User: The target is GL18713, from the pseudoobscura subgroup.

Target sequence: MDPFLNQPDTDYEDVEEWGEFVEVLPHNLLMPLKTGVLIDFVQEYYTLLDNPENRTRVAHFYKAKESLMTVEGLRLEGASQILETIQNLSFKKIHHIITVVDAQPTIDGGVLICVMGRLKIDDGPPFAFSQVFVLKAVGNSFFVENEIFRLSELKSP

Starting minibinder: GPLRLRYEDYDILVYSVRVRGRPARLLIVYPVGDEDRYVAYINQVRTGEAIRISRRLARRLVRRAER

Co-folded model of the target and the binder:
Amino acid sequence: MDPFLNQPDTDYEDVEEWGEFVEVLPHNLLMPLKTGVLIDFVQEYYTLLDNPENRTRVAHFYKAKESLMTVEGLRLEGASQILETIQNLSFKKIHHIITVVDAQPTIDGGVLICVMGRLKIDDGPPFAFSQVFVLKAVGNSFFVENEIFRLSELKSP
Amino acid sequence: GPLRLRYEDYDILVYSVRVRGRPARLLIVYPVGDEDRYVAYINQVRTGEAIRISRRLARRLVRRAER
């Protein structure tokens, strides 16, 4: 028996009808103001990279001149160089397993993000990785101003 | 498992949930080292708004998301 098929519809009702919603988050709380951008970016970025058909769409996060990425010590300047490097992965199966995300606001109203996790390429073993982003706010949007990617110790748990 | 983020001195757990068939996020937010003091929100994907919910409802939603 599928327990979802036999459960009452009350588990799927609009939670607002139960009187358990009180308030929209106050505008002045730093964490609520930045969490949407943080969550949306992390989820979209890796979803695009892990889908070979959509991988190149990550280019919309980068600007032509202002974005700077370092991959294992190799400096890439601007969206064209960054996209070229990403396109060299176009025929690989890539899967990111994110284990830690640390973030903090920047002085300029952006977000500094540190991601740690494991990266699987094709049928190979997972590799530990660390990745850092600085998201810079521009109007109602953002772009990746700085990014650092590094594989860590090659030890599978 | 949930997406786990640390924003400044707070931890945030993000679960994918459905509310009346629509995708949403359940956010569990607490000070680092003090998860018993958590606050829970439903974050609507389309609007970006976060609506605080009771811990009772949050625990129910977590059990469903972890199934």

All structures and binding effects here are computed, not measured.

The first candidate has R6->E, I12->E and R60->K. Binder R6 makes backbone hydrogen bonds with target V101 and A103, I12 rests on target T35, and R60 grazes target D11 and W18. Is predicted binding lower or higher?

Reply: Lower, with no reliable pose, so the starting design remains the baseline. Added negative charge may suit this acidic target poorly.

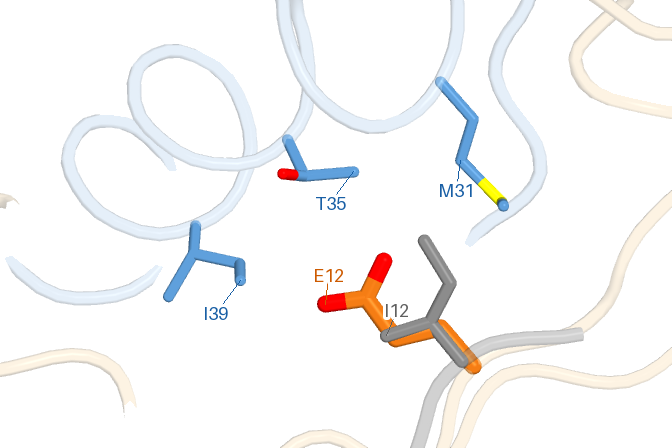
I12->E overlaid on the earlier pose near target M31, T35 and I39, with the old side chain gray, the new orange and target residues blue. Throughout, dashed lines are the polar contacts of just the one model drawn; the text goes by what most predictions agree on, which may be fewer bonds.

User: Binder I42 skims target V15, and R52 skims target V22 and E23. With I42->Y and R52->E, does the modelled binder attach better?

Reply: Yes, it is predicted to attach better, and becomes the baseline. The pose moves, Y42 meets target W18, and binder L27 and Y41 gain target M31. Aromatic packing may help, though neither substitution is tested alone.

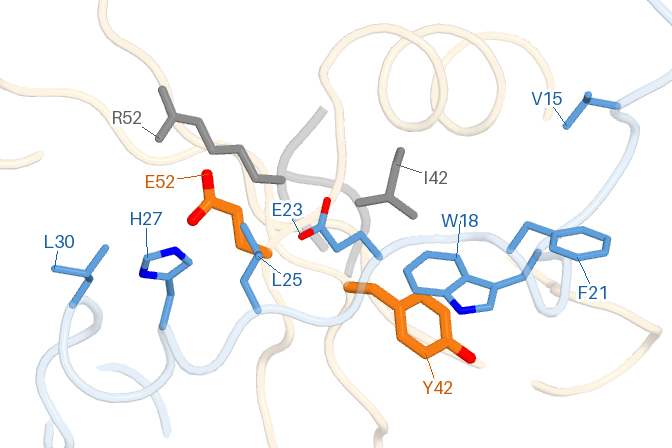
I42->Y and R52->E near target W18, L25 and H27.

User: What would you expect from R6->V and V19->M? Binder R6 pairs with the target's strand, and V19 lies against target W18.

Reply: Expect much weaker binding. No dependable pose emerges, so contacts cannot explain why.

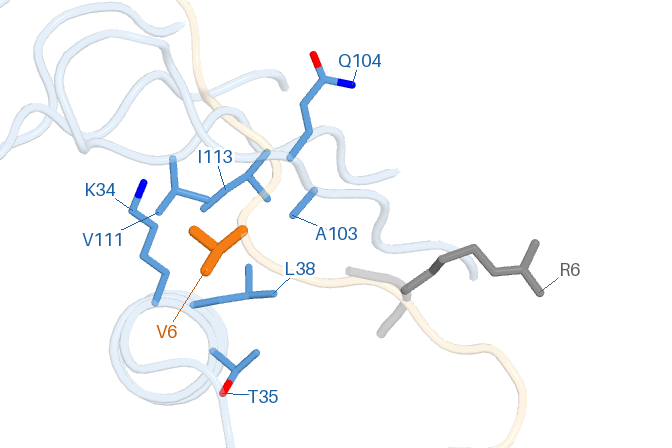
R6->V overlaid on the earlier pose near target A103 and Q104.

User: Assume R4->N, Y38->R and R59->Q. Binder R4 brushes target V101, Y38 contacts target F4, and R59 contacts target F4 and Q7. Is binding predicted to drop?

Reply: Yes, predicted to drop. N4 gains a backbone hydrogen bond to target V101, but R38 and Q59 lose hold of the target's N-terminal stretch, which perhaps costs more.

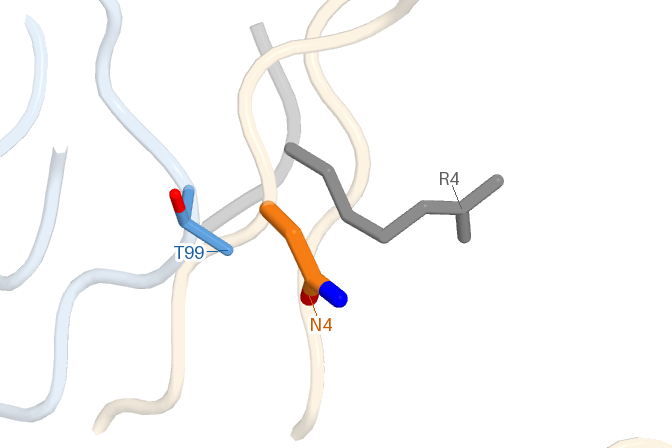
R4->N beside target T99.

User: On the binder's first strand, L3 touches target V42 and Q43, and L5 touches target L38, I39 and V101. Is predicted binding lower or higher after L3->I and L5->F?

Reply: Higher, making this the baseline. I3 moves to target I98, while F5 keeps leucine's partners and adds target V42. Binder R4 now forms backbone hydrogen bonds with target T99 and V101, though E8 loses its bond to target A103. The larger ring probably fills the hydrophobic groove between the target's helix and strand better.

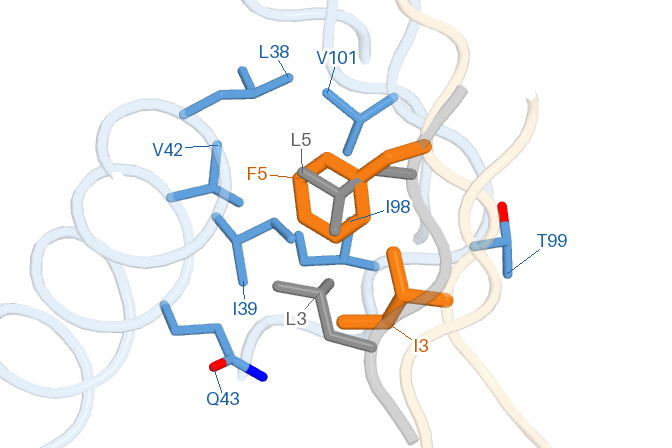
L3->I and L5->F among target L38, I39, V42, I98 and V101.

User: Binder F5 occupies that groove, R56 has no stable contact, and L57 leans on target W18. Does the model attach better with F5->L, R56->S and L57->A?

Reply: No, it is predicted to attach far less well. L5 keeps only target L38 and V101, and A57 loses target W18. Shrinking two hydrophobic contacts at once is the likely cost.

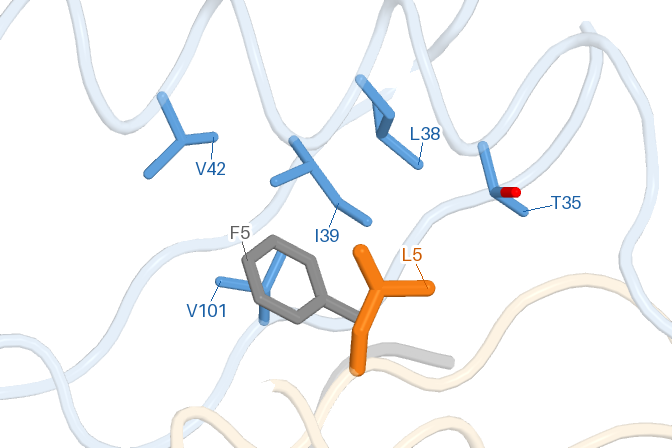
F5->L near target L38, I39, V42 and V101.

User: What would you expect from I3->S and R25->S? Binder I3 touches target I98, while R25 lies on target I39, salt-bridges target D40 and hydrogen-bonds to target Q43.

Reply: Expect far weaker binding, without a reliable pose. Serine is presumably too short and polar to replace either the hydrophobic contact or arginine's long, charged reach.

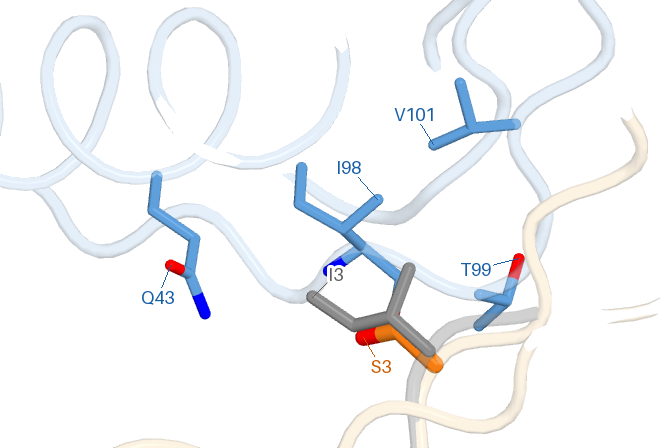
I3->S near target Q43, I98 and V101.

User: Assume R20->K and R46->W, both in binder loops. R20 grazes target E17, and R46 has no lasting partner. Is binding predicted to drop?

Reply: No, predicted to stay level, so the baseline stands. K20 contacts target E16 and W46 finds nothing. Lysine keeps the positive charge beside an acidic stretch, which may make the exchange neutral.

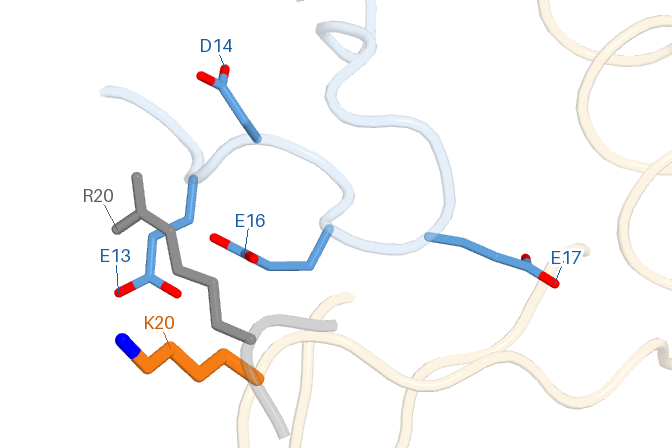
R20->K near target E16 and E17.

User: Binder I51 touches target V24, while E52 has no steady partner. Is predicted binding lower or higher after I51->L and E52->L?

Reply: Neither; essentially the same, and neither substitution is kept. L51 switches to target V22 and L52 reaches target L25. Extra hydrophobic contact here seems to add little.

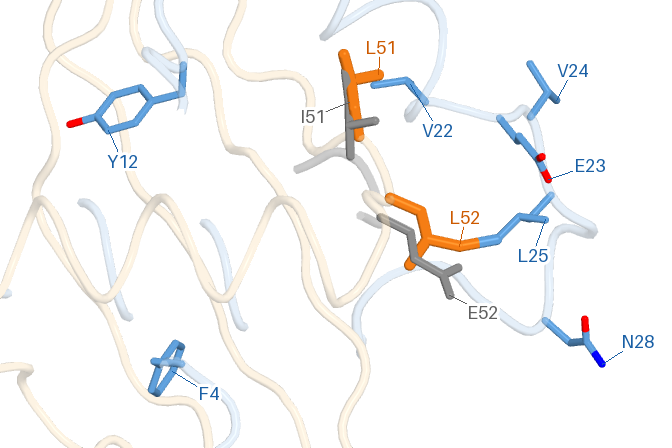
I51->L and E52->L near target V22, V24 and L25.

User: Neither binder E52 nor R60 holds a stable contact. With E52->D and R60->K, does the modelled binder attach better?

Reply: No, it is predicted to attach less well. D52 touches target L25 and K60 skims target E17, but the pose shifts and binder I12 loses target T35. The contacts give no clear reason why such conservative substitutions hurt.

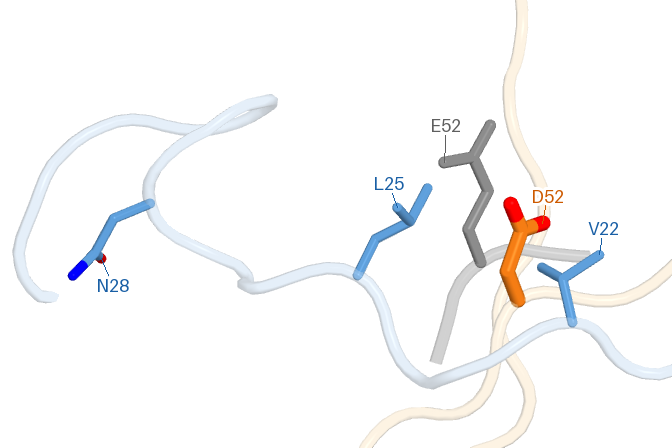
E52->D near target V22, L25 and N28.

User: What would you expect from R20->H and L27->K? Binder R20 brushes target E17, and L27 sits against target M31 and I39.

Reply: Expect roughly unchanged binding, leaving the baseline in place. H20 grazes target E13 and D14, and K27 only grazes target I39. Binder I12 picks up that isoleucine, possibly compensating.

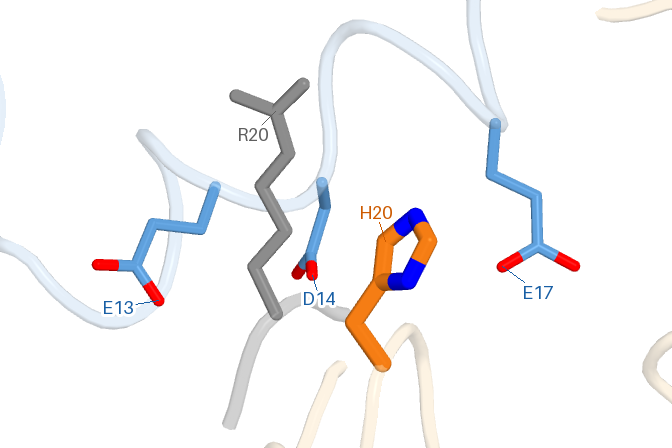
R20->H near target E13, D14 and E17.

User: Assume R4->K, Y7->V and Q44->I. Binder R4 pairs with target T99 and V101, Y7 spans target K34, T35, L38 and A103 through P105, and Q44 has no steady contact. Is binding predicted to drop?

Reply: Yes, predicted to drop. K4 preserves the backbone bonds and I44 stays free, but V7 hardly reaches target T35, L38 and A103. Losing the broad tyrosine ring is the likeliest cause.

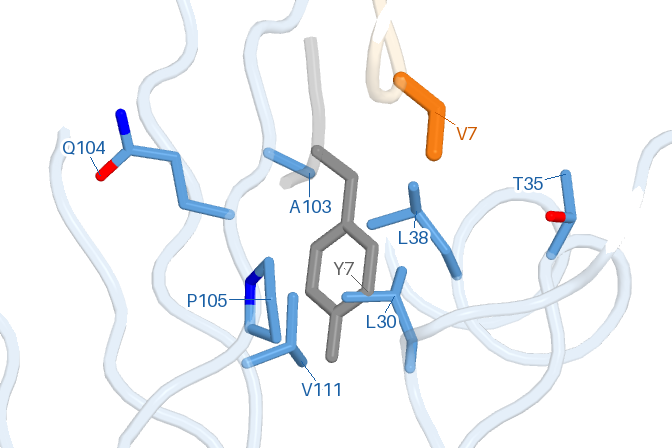
Y7->V near target T35, L38, A103 and P105.

User: Binder R4 bonds to target T99 and V101 through its backbone, and R56 lacks a stable partner. Is predicted binding lower or higher after R4->L and R56->Y?

Reply: Neither; about the same, so the baseline holds. L4 retains both bonds, and Y56 brushes target E17. Main-chain pairing apparently does not need arginine here.

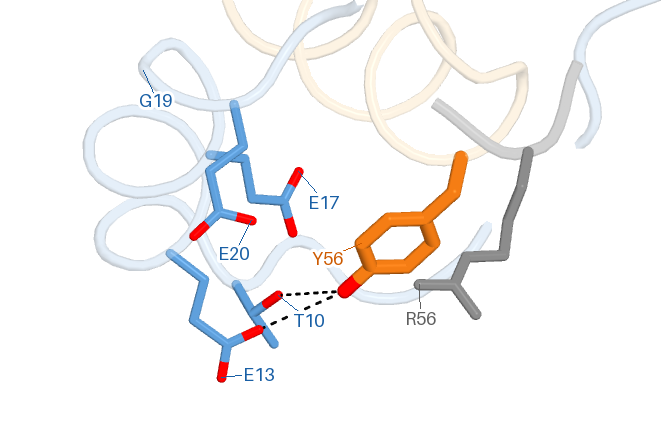
R56->Y near target E13, E17 and E20.

User: Does the model attach better with L27->Y, Y42->W and T47->W? Binder L27 contacts target M31 and I39, while in the current pose Y42 and T47 touch nothing consistently.

Reply: No, it is predicted to attach less well. W47 covers target M31, T35, G36 and I39, W42 meets target W18, and Y27 keeps only target I39. Binder Y7 loses target T35 and I51 loses target V24, so the added bulk may displace existing contacts.

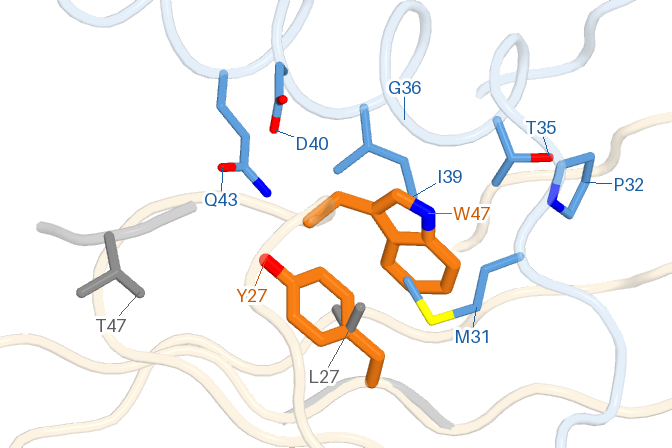
T47->W and L27->Y near target M31, T35 and I39, with the old binder overlaid on the new pose.

User: What would you expect from F5->L and Q44->Y? Binder F5 nestles among target L38, I39, V42 and V101, and Q44 is unengaged.

Reply: Expect much weaker binding, with no trustworthy pose. Both candidates restoring leucine fare badly, suggesting this baseline relies on phenylalanine, although both carry other substitutions.

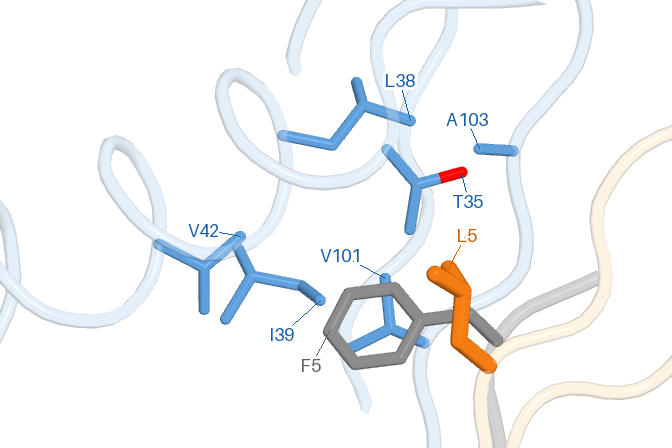
F5->L among target L38, I39, V42 and V101.

User: Assume R4->H and V19->A. Binder R4 pairs with target T99 and V101, and V19 touches target W18. Is binding predicted to drop?

Reply: Yes, predicted to drop sharply, with no settled pose. Since binder position 4 keeps its pairing with lysine or leucine, the small alanine is a plausible culprit, but histidine cannot be excluded.

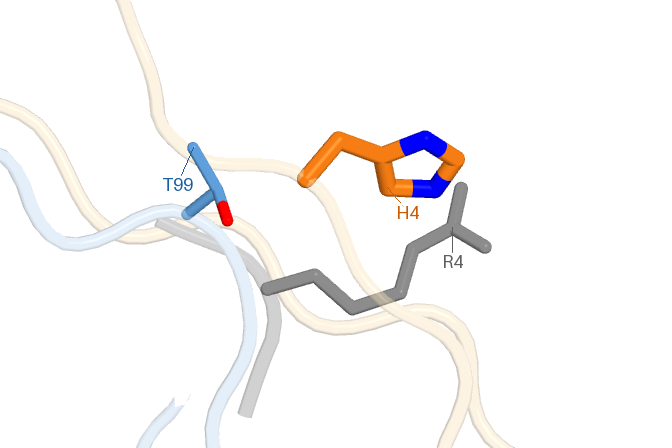
R4->H overlaid on the earlier pose beside target T99.

User: On the current baseline, is predicted binding lower or higher after R6->V and V19->M? Binder R6 still pairs with target V101 and A103, and V19 contacts target W18.

Reply: Higher, and this becomes the baseline. V6 keeps both backbone bonds and adds contact with target D102, while M19 touches target V15. The same pair was predicted to bind far worse before L3->I and L5->F. Strand-favoring valine may help only once the neighboring residues are well seated.

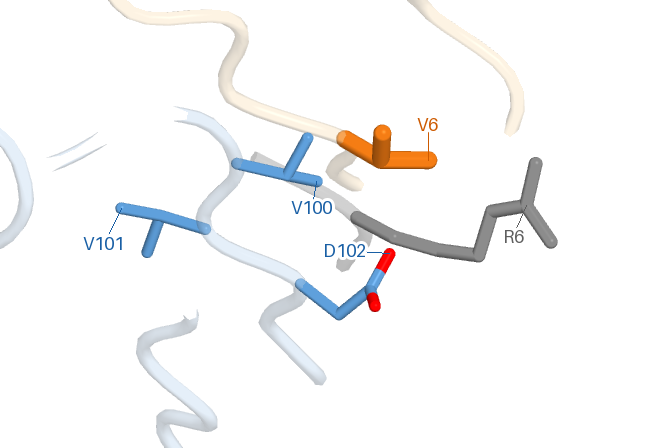
R6->V beside target V100, V101 and D102.

User: Binder Y10 and Q44 have no stable contacts, and E35 skims target M1. With Y10->L, E35->P and Q44->R, does the modelled binder attach better?

Reply: Yes, it is predicted to attach better, and all three are kept. L10 settles on target P32, R44 hydrogen-bonds to the backbone of target D11, and P35 has no steady partner. Binder E8 also gains target P32, and R56 gains target E20. A new hydrophobic contact and more positive charge near the acidic N-terminal region may both contribute.

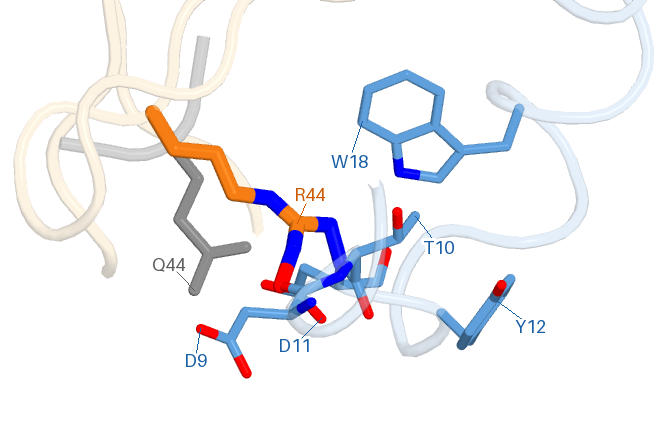
Q44->R near target D9, D11 and Y12.

User: Which design is best overall, and what does this target want?

Reply: That last candidate, with a confidently modelled interface and far better predicted binding than the start: GPIRFVYEDLDILVYSVRMRGRPARLLIVYPVGDPDRYVAYYNRVRTGEAIEISRRLARRLVRRAER

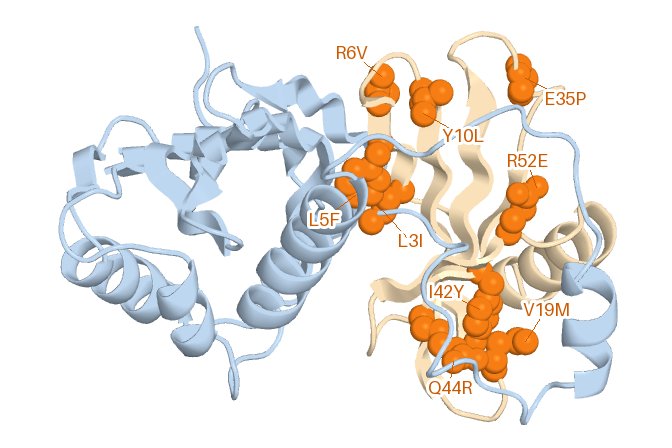
The final complex, with the target pale blue, the binder pale orange and side chains that differ from the start as orange spheres.

The predictions favor a binder strand whose positions 4 and 6 pair through their backbones with target T99, V101 and A103. Its side chains should include isoleucine at 3 against target I98, phenylalanine at 5 in the groove of target L38, I39, V42 and V101, and tyrosine at 7 between target T35 and P105. Valine at 6 with methionine at 19 is favored only with I3 and F5 present.

Around that core, the best model has binder L10 on target P32, Y42 on target W18, and I51, I53 and L57 on target F21. Arginines serve the acidic patches: binder R25 at target D40, R44 at the backbone of target D11, R56 and R60 at target E20, and R64 at target E17.

Since every substitution comes with others, individual roles remain inferences. The predictions disfavor small replacements at binder positions 3, 5, 7, 19, 25 and 57, acidic residues at 6 and 12 together, and bulky aromatics crowded against the target's helix around T35 and I39.